The target is an outer-membrane lipoprotein carrier protein from Shewanella sp.: DDAKQLRETLNGTESLKADFKQTVTDINKKVIQTGAGVFALAHPNQFYWHLTAPDESQIVADGKDLWIYNPFAEEVVIMDFAEAINASPIALLVHRDDATWSQYSVAKKQDCYEIKPKATDAGISSVNVCFNKGTLNKFNVLDDKGNQSQFDLSNQHSISAADKALFKFVLPENVDVDDQRLKSQ

The starting binder is a nanobody: ELQLVESGGGLVQAGGSLTVSCAASGFKRRFNLQGWSRQAPGKERELVAGIDDDGDITYADTVKGRFTISRDNAKNTLYLQMNSLKPEDTAMYYCARRIRVSGGILILHYWGQGTQVTVSG

Folding the sequences together gives this model.
């Protein structure tokens, strides 16, 4: 099926680093925001995402914990990786387990896969993941208000040894820390 | 400490009314959605009602006209008034908050422990 095909395609990539450009359009197809950044991923469960403009944010998954840094708000959120990415589009890029994928429906359309959460409270309507010559080329998140966030990738390559440092978050000075890992005993 | 604490659930007769509330504390970030979801045994979790950061309100079709969501921003409390209750409204009701990061590549979901609503005929 299409979900199995997508998973096999993603499983064939052990690591990836890329630049991205973000374009956000509203329901009327009007561009309302643009941005740029860098992301990296490496199996298992390591992820780096740095959006530099206009609303800077960093997301780092080191394989166990997820760190979300908002420099403008001077805030860091820490979560268990598995708990944080449920129902998030990022789960599809880094997770390989059946439980995570069972929460979505997948339909292939040419070189792209349309991915829809089964739950109606996910906050997104669909994610489209597209490949060019077997390489992840772009993806798109359609939210439940009709806004689309398009991410066009460039300079895709495998993670170098030096790039492994991207998955190790260093806590900045003078930030508020919101540690969600210990909310229950 | 971040907490979402629901209250007000219980057993109610069909046709009756019930108000559930959710107090939030310890949150420093703005939410893109504040809402209520529910899950009945054997069913997918579904959004019941939500208020976004523009103040726009959304209801599931199955509850429109019967349920009303509201909030008190000064008390950081979210309410769901449920009228004309039906047995199919029986579910665990969860208070939800969502934050979208980096255009939605990551969605932070904050959930309460839930409050049970049981509607008997």
């Amino acid at each position: 099926d299409d979900a199995k095909q997508l998973r096999e395609t993603l499983n064939g990539t052990e690591s990836l680093k890329a630049d991205f450009k973000q374009t956000v359009t509203d329901i009327n197809k009007k561009v309302i925001q643009t941005g740029a950044g860098v992301f990296a991923l490496a199996h298992p469960n390591q992820f780096y995402w740095h959006l530099t403009a206009p609303d800077e944010s960093q997301i780092v998954a080191d394989g166990k914990d997820l760190w979300i840094y908002n420099p403008f708000a001077e805030e860091v959120v820490i979560m268990d990786f598995a708990e944080a990415i449920n129902a998030s589009p990022i789960a599809l890029l880094v997770h390989r387990d059946d439980a995570t994928w069972s929460q979505y429906s997948v339909a292939k359309k040419q070189d792209c896969y349309e991915i829809k959460p089964k739950a109606t409270d996910a906050g997104i309507s669909s994610v489209n993941v597209c490949f060019n010559k077997g390489t992840l080329n772009k993806f798109n998140v359609l939210d439940d208000k009709g806004n689309q966030s398009q991410f066009d990738l460039s300079n895709q390559h495998s993670i170098s040894a030096a790039d492994k440092a991207l998955f190790k978050f260093v806590l900045p000075e003078n930030v508020d820390v919101d540690d969600q890992r210990l909310k229950s005993q | 400490e971040l907490q979402l604490v629901e209250s007000g659930g219980g057993l109610v007769q069909a046709g009756g009314s019930l108000t559930v509330s959710c107090a939030a504390s310890g949150f420093k970030r703005r939410f893109n959605l504040q809402g209520w979801s529910r899950q009945a045994p054997g069913k997918e979790r579904e959004l019941v009602a939500g208020i976004d950061d523009d103040g726009d309100i959304t209801y599931a079709d199955t509850v429109k006209g019967r349920f009303t969501i509201s909030r008190d921003n000064a008390k950081n409390t979210l309410y769901l008034q449920m009228n004309s209750l039906k047995p199919e409204d029986t579910a665990m009701y969860y208070c939800a908050r969502r934050i979208r990061v980096s255009g939605g590549i990551l969605i932070l979901h904050y959930w309460g422990q839930g409050t049970q609503v049981t509607v008997s005929g």

The site combines a hydrophobic surface, including the target's Trp49, Ile59, Ile68, Ile90 and Phe139, with loops carrying the charged Asp121, Asp144 and Lys145. The nanobody's third binding loop, CDR3, lies against the hydrophobic part, while CDR1, CDR2 and the framework meet charged residues. Numbering is sequential along each chain, rather than by an antibody scheme.

All structures and binding outcomes here are computational estimates, and none has been measured. Each mutant is built on the running best, initially the starting nanobody, and compared with it.

## Position 105

What happens on changing isoleucine 105 to leucine in CDR3?

Prediction: The mutant ranks about the same and is set aside. Leucine keeps isoleucine's contacts with the target's Trp49, Ile90 and Phe139 and adds Phe47 and Phe151. Other CDR3 contacts slip, which may offset the extra packing.

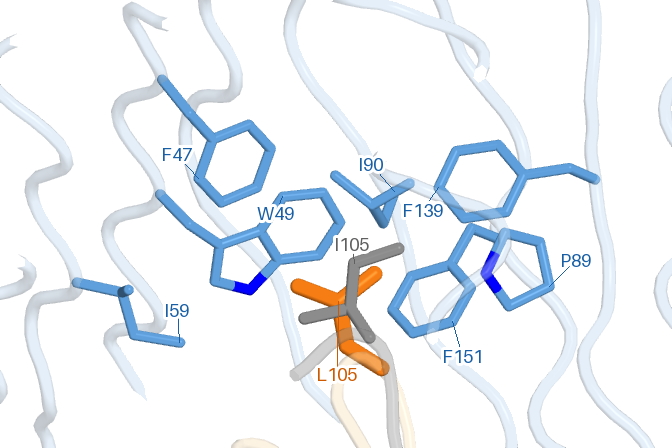
Isoleucine 105 to leucine, with the old side chain gray, the new one orange, and target residues including Trp49, Ile90 and Phe139 blue. These views use one predicted model apiece and draw its polar contacts as dashes; the discussion ignores those that don't recur across predictions.

## Position 104

How does the nanobody respond to changing glycine 104 to lysine in CDR3?

Prediction: Computed binding is essentially unchanged, so glycine stays. Glycine only grazes the target's Pro89 and Val141, whereas lysine forms a salt bridge with its Asp143. Meanwhile, the bridge between binder Arg29 and target Glu75 disappears.

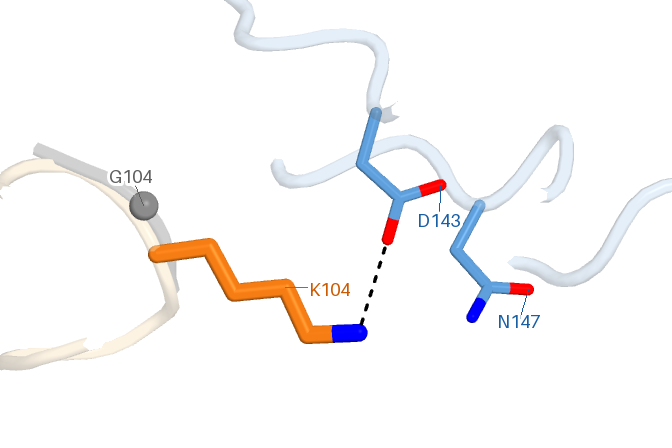
Glycine 104 to lysine, beside target Asp143 and Asn147.

## Position 29

In CDR1, what comes of changing arginine 29 to glycine?

Prediction: The substitution is computed to be neutral and is not kept. Arginine packs against the target's Glu75 and pairs with its charge, while glycine hardly reaches it. That salt bridge appears dispensable.

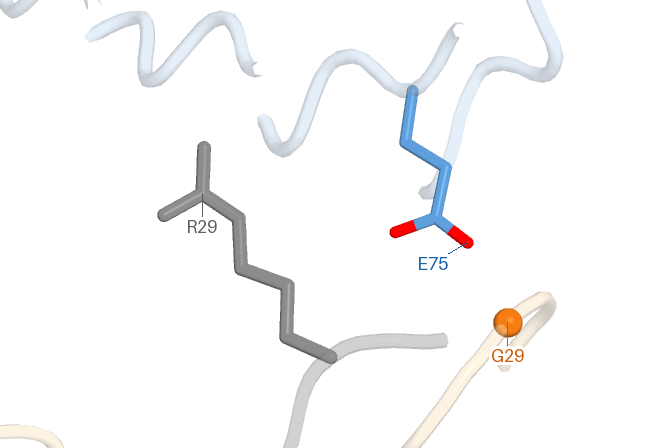
Arginine 29 to glycine near target Glu75, with the old binder laid onto the new pose.

## Position 102

Does changing serine 102 to leucine in CDR3 make a difference?

Prediction: The ranking barely moves, and serine remains. Both residues touch the target's Trp49, but leucine trades a hydrogen bond to target Ser57 for hydrophobic contact with Leu51 and Ile59. The binder's neighboring Gly103 also loses its backbone hydrogen bond to target Ser149, so gains and losses may cancel.

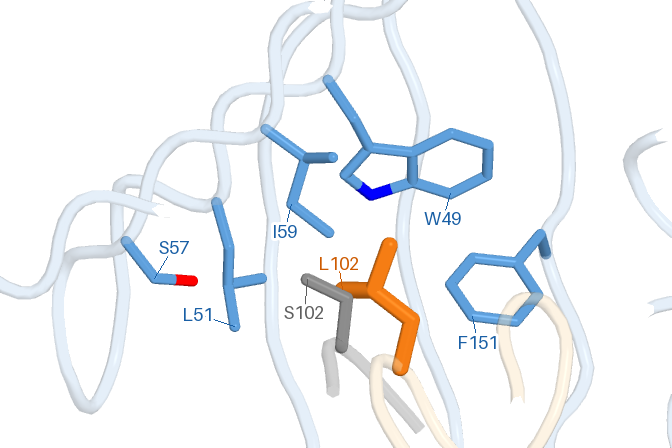
Serine 102 to leucine, with target Trp49, Leu51, Ser57 and Ile59.

## Position 107

What is the effect of changing isoleucine 107 to tryptophan in CDR3?

Prediction: This mutant is expected to be a weaker binder and is dropped. Isoleucine rests against the target's Ile124, with its backbone hydrogen-bonded to target Ser88. Tryptophan may be too bulky here, but the mutant cannot be placed reliably, so its contacts are unknown.

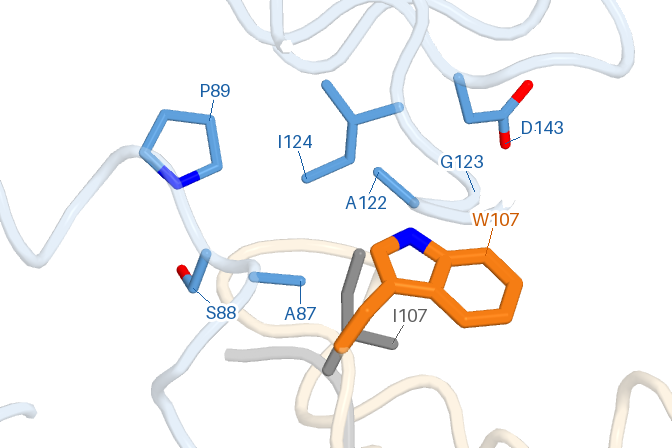
Isoleucine 107 to tryptophan, with target Ser88, Pro89 and Ile124.

## Back to position 105

How does a smaller side chain fare, changing isoleucine 105 to valine?

Prediction: It ranks level with the running best, which keeps isoleucine. Valine still meets the target's Trp49 and Phe139, gives up Ile90, and gains Phe151 and a backbone hydrogen bond to Ser88. This aromatic patch seems to accept several branched hydrophobic residues.

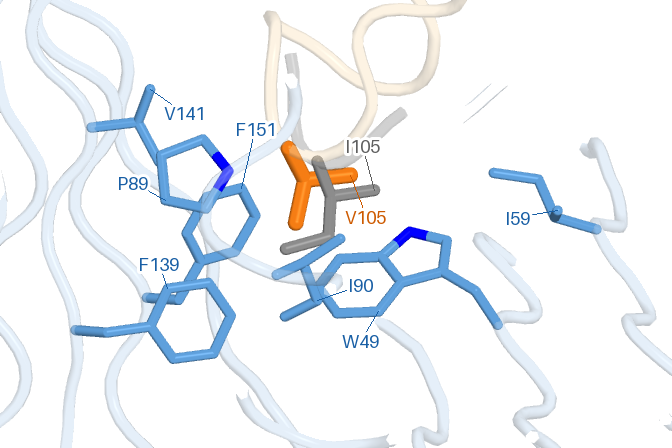
Valine in place of isoleucine 105, among target Trp49, Ile90, Phe139 and Phe151.

## Position 101

What follows from changing valine 101 to methionine in CDR3?

Prediction: Predicted binding is stronger, and the mutant becomes the running best. Valine touches the target's Ile59 and Ile68, while methionine retains only Ile68. A flexible hydrophobic chain may fit more comfortably, but the contacts do not explain the gain.

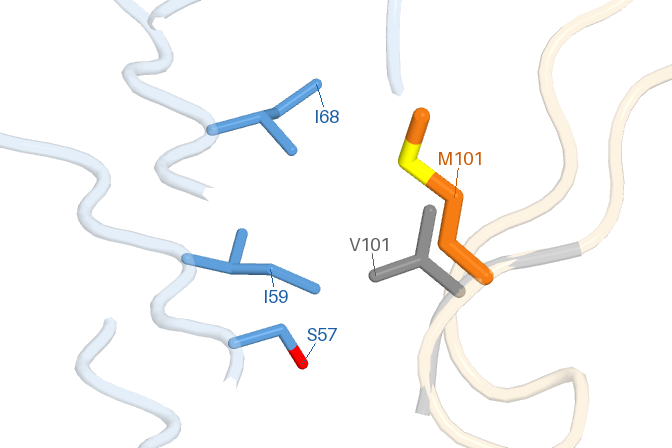
Valine 101 to methionine, alongside target Ser57, Ile59 and Ile68.

## Back to position 102

With Met101 in place, what about changing serine 102 to glycine?

Prediction: Expected binding is much the same, so serine is retained. Serine's packing against the target's Trp49 gives way to a hydrogen bond from the glycine backbone to the same residue. A side chain appears optional here.

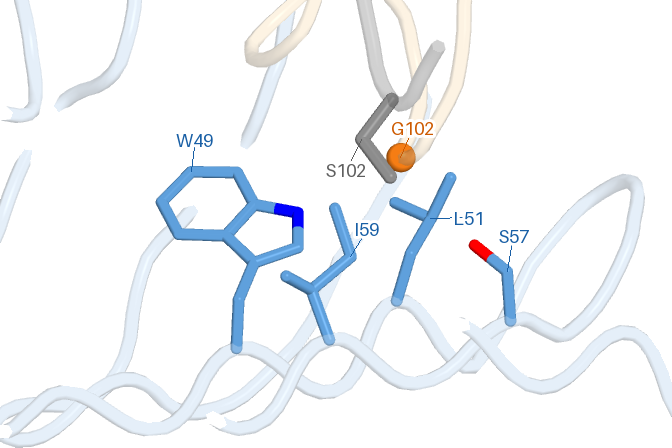
Serine 102 to glycine, near target Trp49, Leu51 and Ser57.

## Positions 107 and 109

What if CDR3 takes two substitutions, isoleucine 107 to valine and histidine 109 to glutamine?

Prediction: The pair is computed to be neutral, and neither is carried forward. Valine preserves the backbone hydrogen bond to target Ser88 but loses the packing against Pro89 and Gly123 that isoleucine has in the running best. Glutamine keeps histidine's contact with target Ala87 while letting go of Ala122.

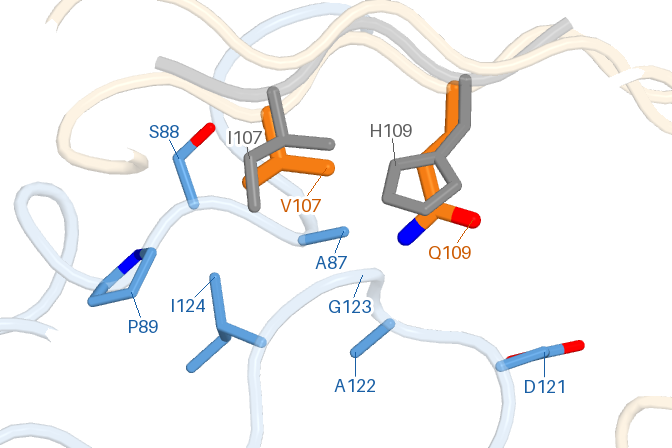
Isoleucine 107 to valine and histidine 109 to glutamine, with target Ala87, Ser88, Pro89 and Ala122.

## Position 28

How does changing lysine 28 to tyrosine in CDR1 play out?

Prediction: The mutant ranks slightly higher and takes over as the running best. Lysine lies against the target's Asp178, whereas tyrosine has no lasting target contact. The binder's Arg29 now forms a salt bridge with that aspartate, so the small benefit may be indirect.

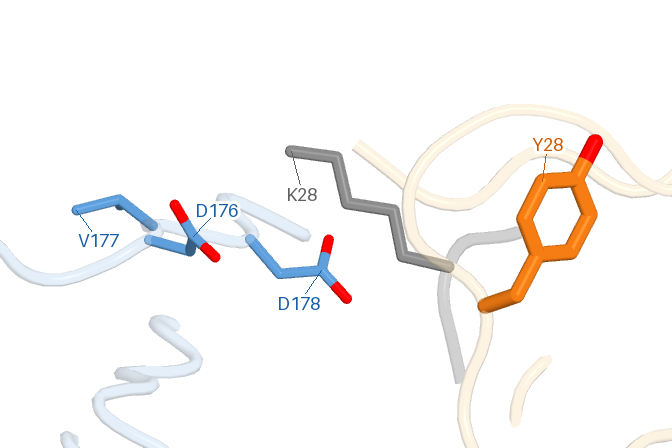
Lysine 28 to tyrosine, with target Asp176, Val177 and Asp178.

## Position 100

What does a charge reversal in CDR3 do, changing arginine 100 to aspartate?

Prediction: The substitution is computed to be unfavorable, and arginine stays. Arginine forms salt bridges with the target's Asp143 and Asp144 and a hydrogen bond to its Gly123 backbone. Aspartate loses these and puts a negative charge close to Asp143, where it is probably repelled.

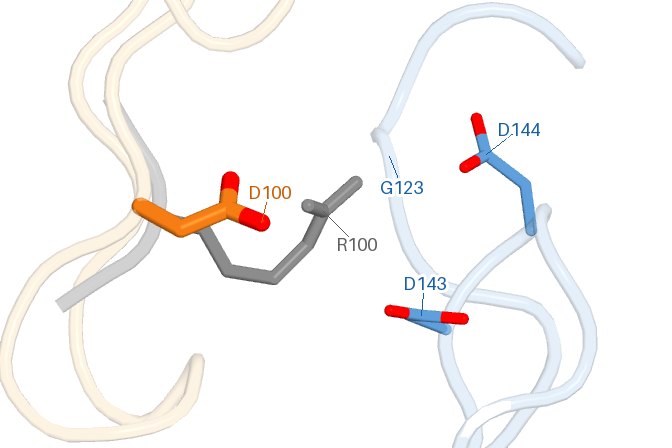
Arginine 100 to aspartate, beside target Gly123, Asp143 and Asp144.

## Positions 27 and 109

What results from changing phenylalanine 27 to histidine in CDR1 along with histidine 109 to tyrosine in CDR3?

Prediction: Modelled binding holds about steady, and the running best stands. Residue 27 shifts from target Asp178 to a hydrogen bond with Asp176. Residue 109 leaves target Ala87 and Ala122 for a hydrogen bond to the Asp121 backbone. The binder's framework loses bonds to target Thr120 and Asp121, perhaps balancing those gains.

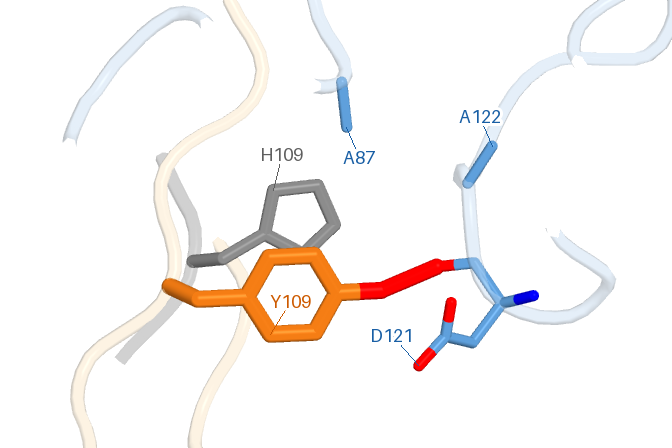
Histidine 109 to tyrosine, with target Ala87, Asp121 and Ala122.

## Back to position 107

On its own, what does changing isoleucine 107 to valine do?

Prediction: The mutant ranks about equally and is not adopted. Contact with the target's Ile124 goes, but the backbone hydrogen bond to its Ser88 survives. This position seems to tolerate a small trim better than tryptophan's bulk.

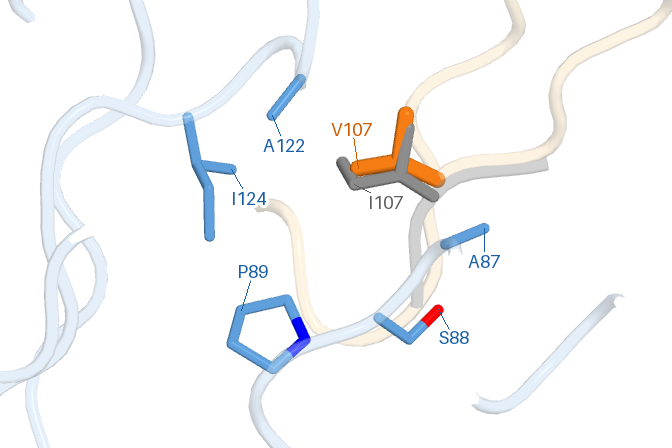
Isoleucine 107 to valine, near target Ser88, Pro89 and Ile124.

## Positions 100 and 102

How does the combination of arginine 100 to tyrosine and serine 102 to glycine fare?

Prediction: The double mutant is expected to be a stronger binder and becomes the running best. Tyrosine gives up the salt bridges to target Asp143 and Asp144, but keeps the hydrogen bond to the Gly123 backbone and packs against that residue. Glycine hydrogen-bonds to target Trp49 through its backbone, replacing serine's bond and packing.

Glycine alone is neutral in an earlier background, which hints at a role for tyrosine, but tyrosine is never tested alone, so the gain belongs to the pair. A positive charge at position 100 appears unnecessary.

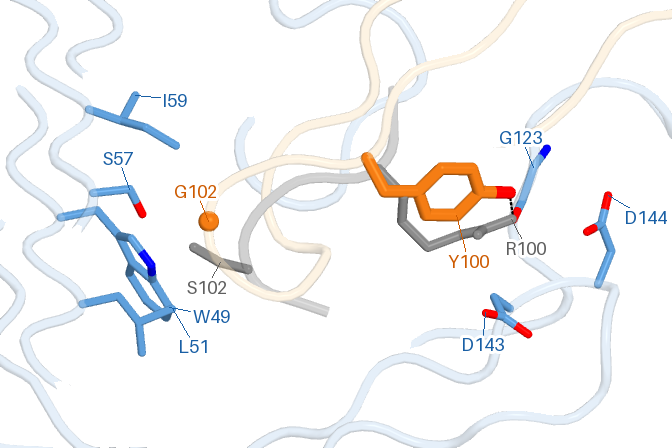
Arginine 100 to tyrosine and serine 102 to glycine, with target Trp49, Gly123, Asp143 and Asp144.

## Position 99

What happens on changing isoleucine 99 to arginine in CDR3?

Prediction: The mutant ranks lower, so isoleucine is kept. Isoleucine makes no consistent target contact, and arginine adds a salt bridge to target Glu75. However, binder Arg29 loses its bridge to target Asp178, and binder Tyr100 its hydrogen bond to target Gly123. The new pairing may disturb more than it adds.

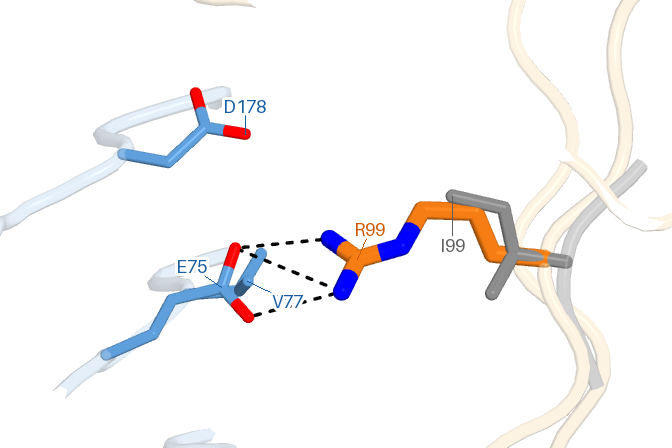
Isoleucine 99 to arginine, with target Glu75, Val77 and Asp178.

## The overall best

The top design of the series carries Tyr28, Tyr100, Met101 and Gly102: ELQLVESGGGLVQAGGSLTVSCAASGFYRRFNLQGWSRQAPGKERELVAGIDDDGDITYADTVKGRFTISRDNAKNTLYLQMNSLKPEDTAMYYCARRIYMGGGILILHYWGQGTQVTVSG

It ranks far higher than the starting nanobody, and its interface is predicted with moderate confidence.

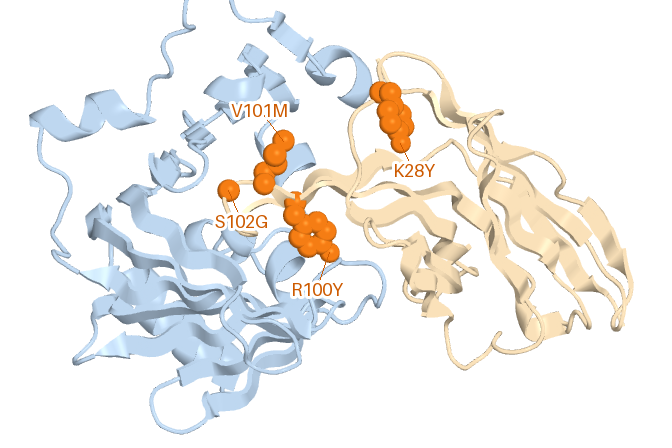
The whole final complex, with the target pale blue, the binder pale orange, and side chains that differ from the start as orange spheres.

## What this target wants

The predictions favor a hydrophobic CDR3. The binder's Met101, Leu106 and Leu108 gather around target Ile68, and its Ile105 meets target Trp49, Ile90 and Phe139. Methionine ranks above valine at 101, whereas isoleucine, leucine and valine serve about equally at 105. Position 107 suits isoleucine or valine, with its backbone bonded to target Ser88.

At binder position 100, the preferred residues hydrogen-bond to the target's Gly123 backbone, and tyrosine paired with glycine 102 ranks highest. Around this core, binder Ser37, Arg45 and Arg98 engage target Asp121, and binder Asp52 and Asp54 pair with target Lys145, although none of these is varied. CDR1 appears more forgiving, with a slight preference for tyrosine over lysine at 28.

The predictions argue against aspartate at binder position 100, tryptophan at 107 and arginine at 99. They also give little reason to chase salt bridges for their own sake, since a new one can come at the cost of contacts elsewhere.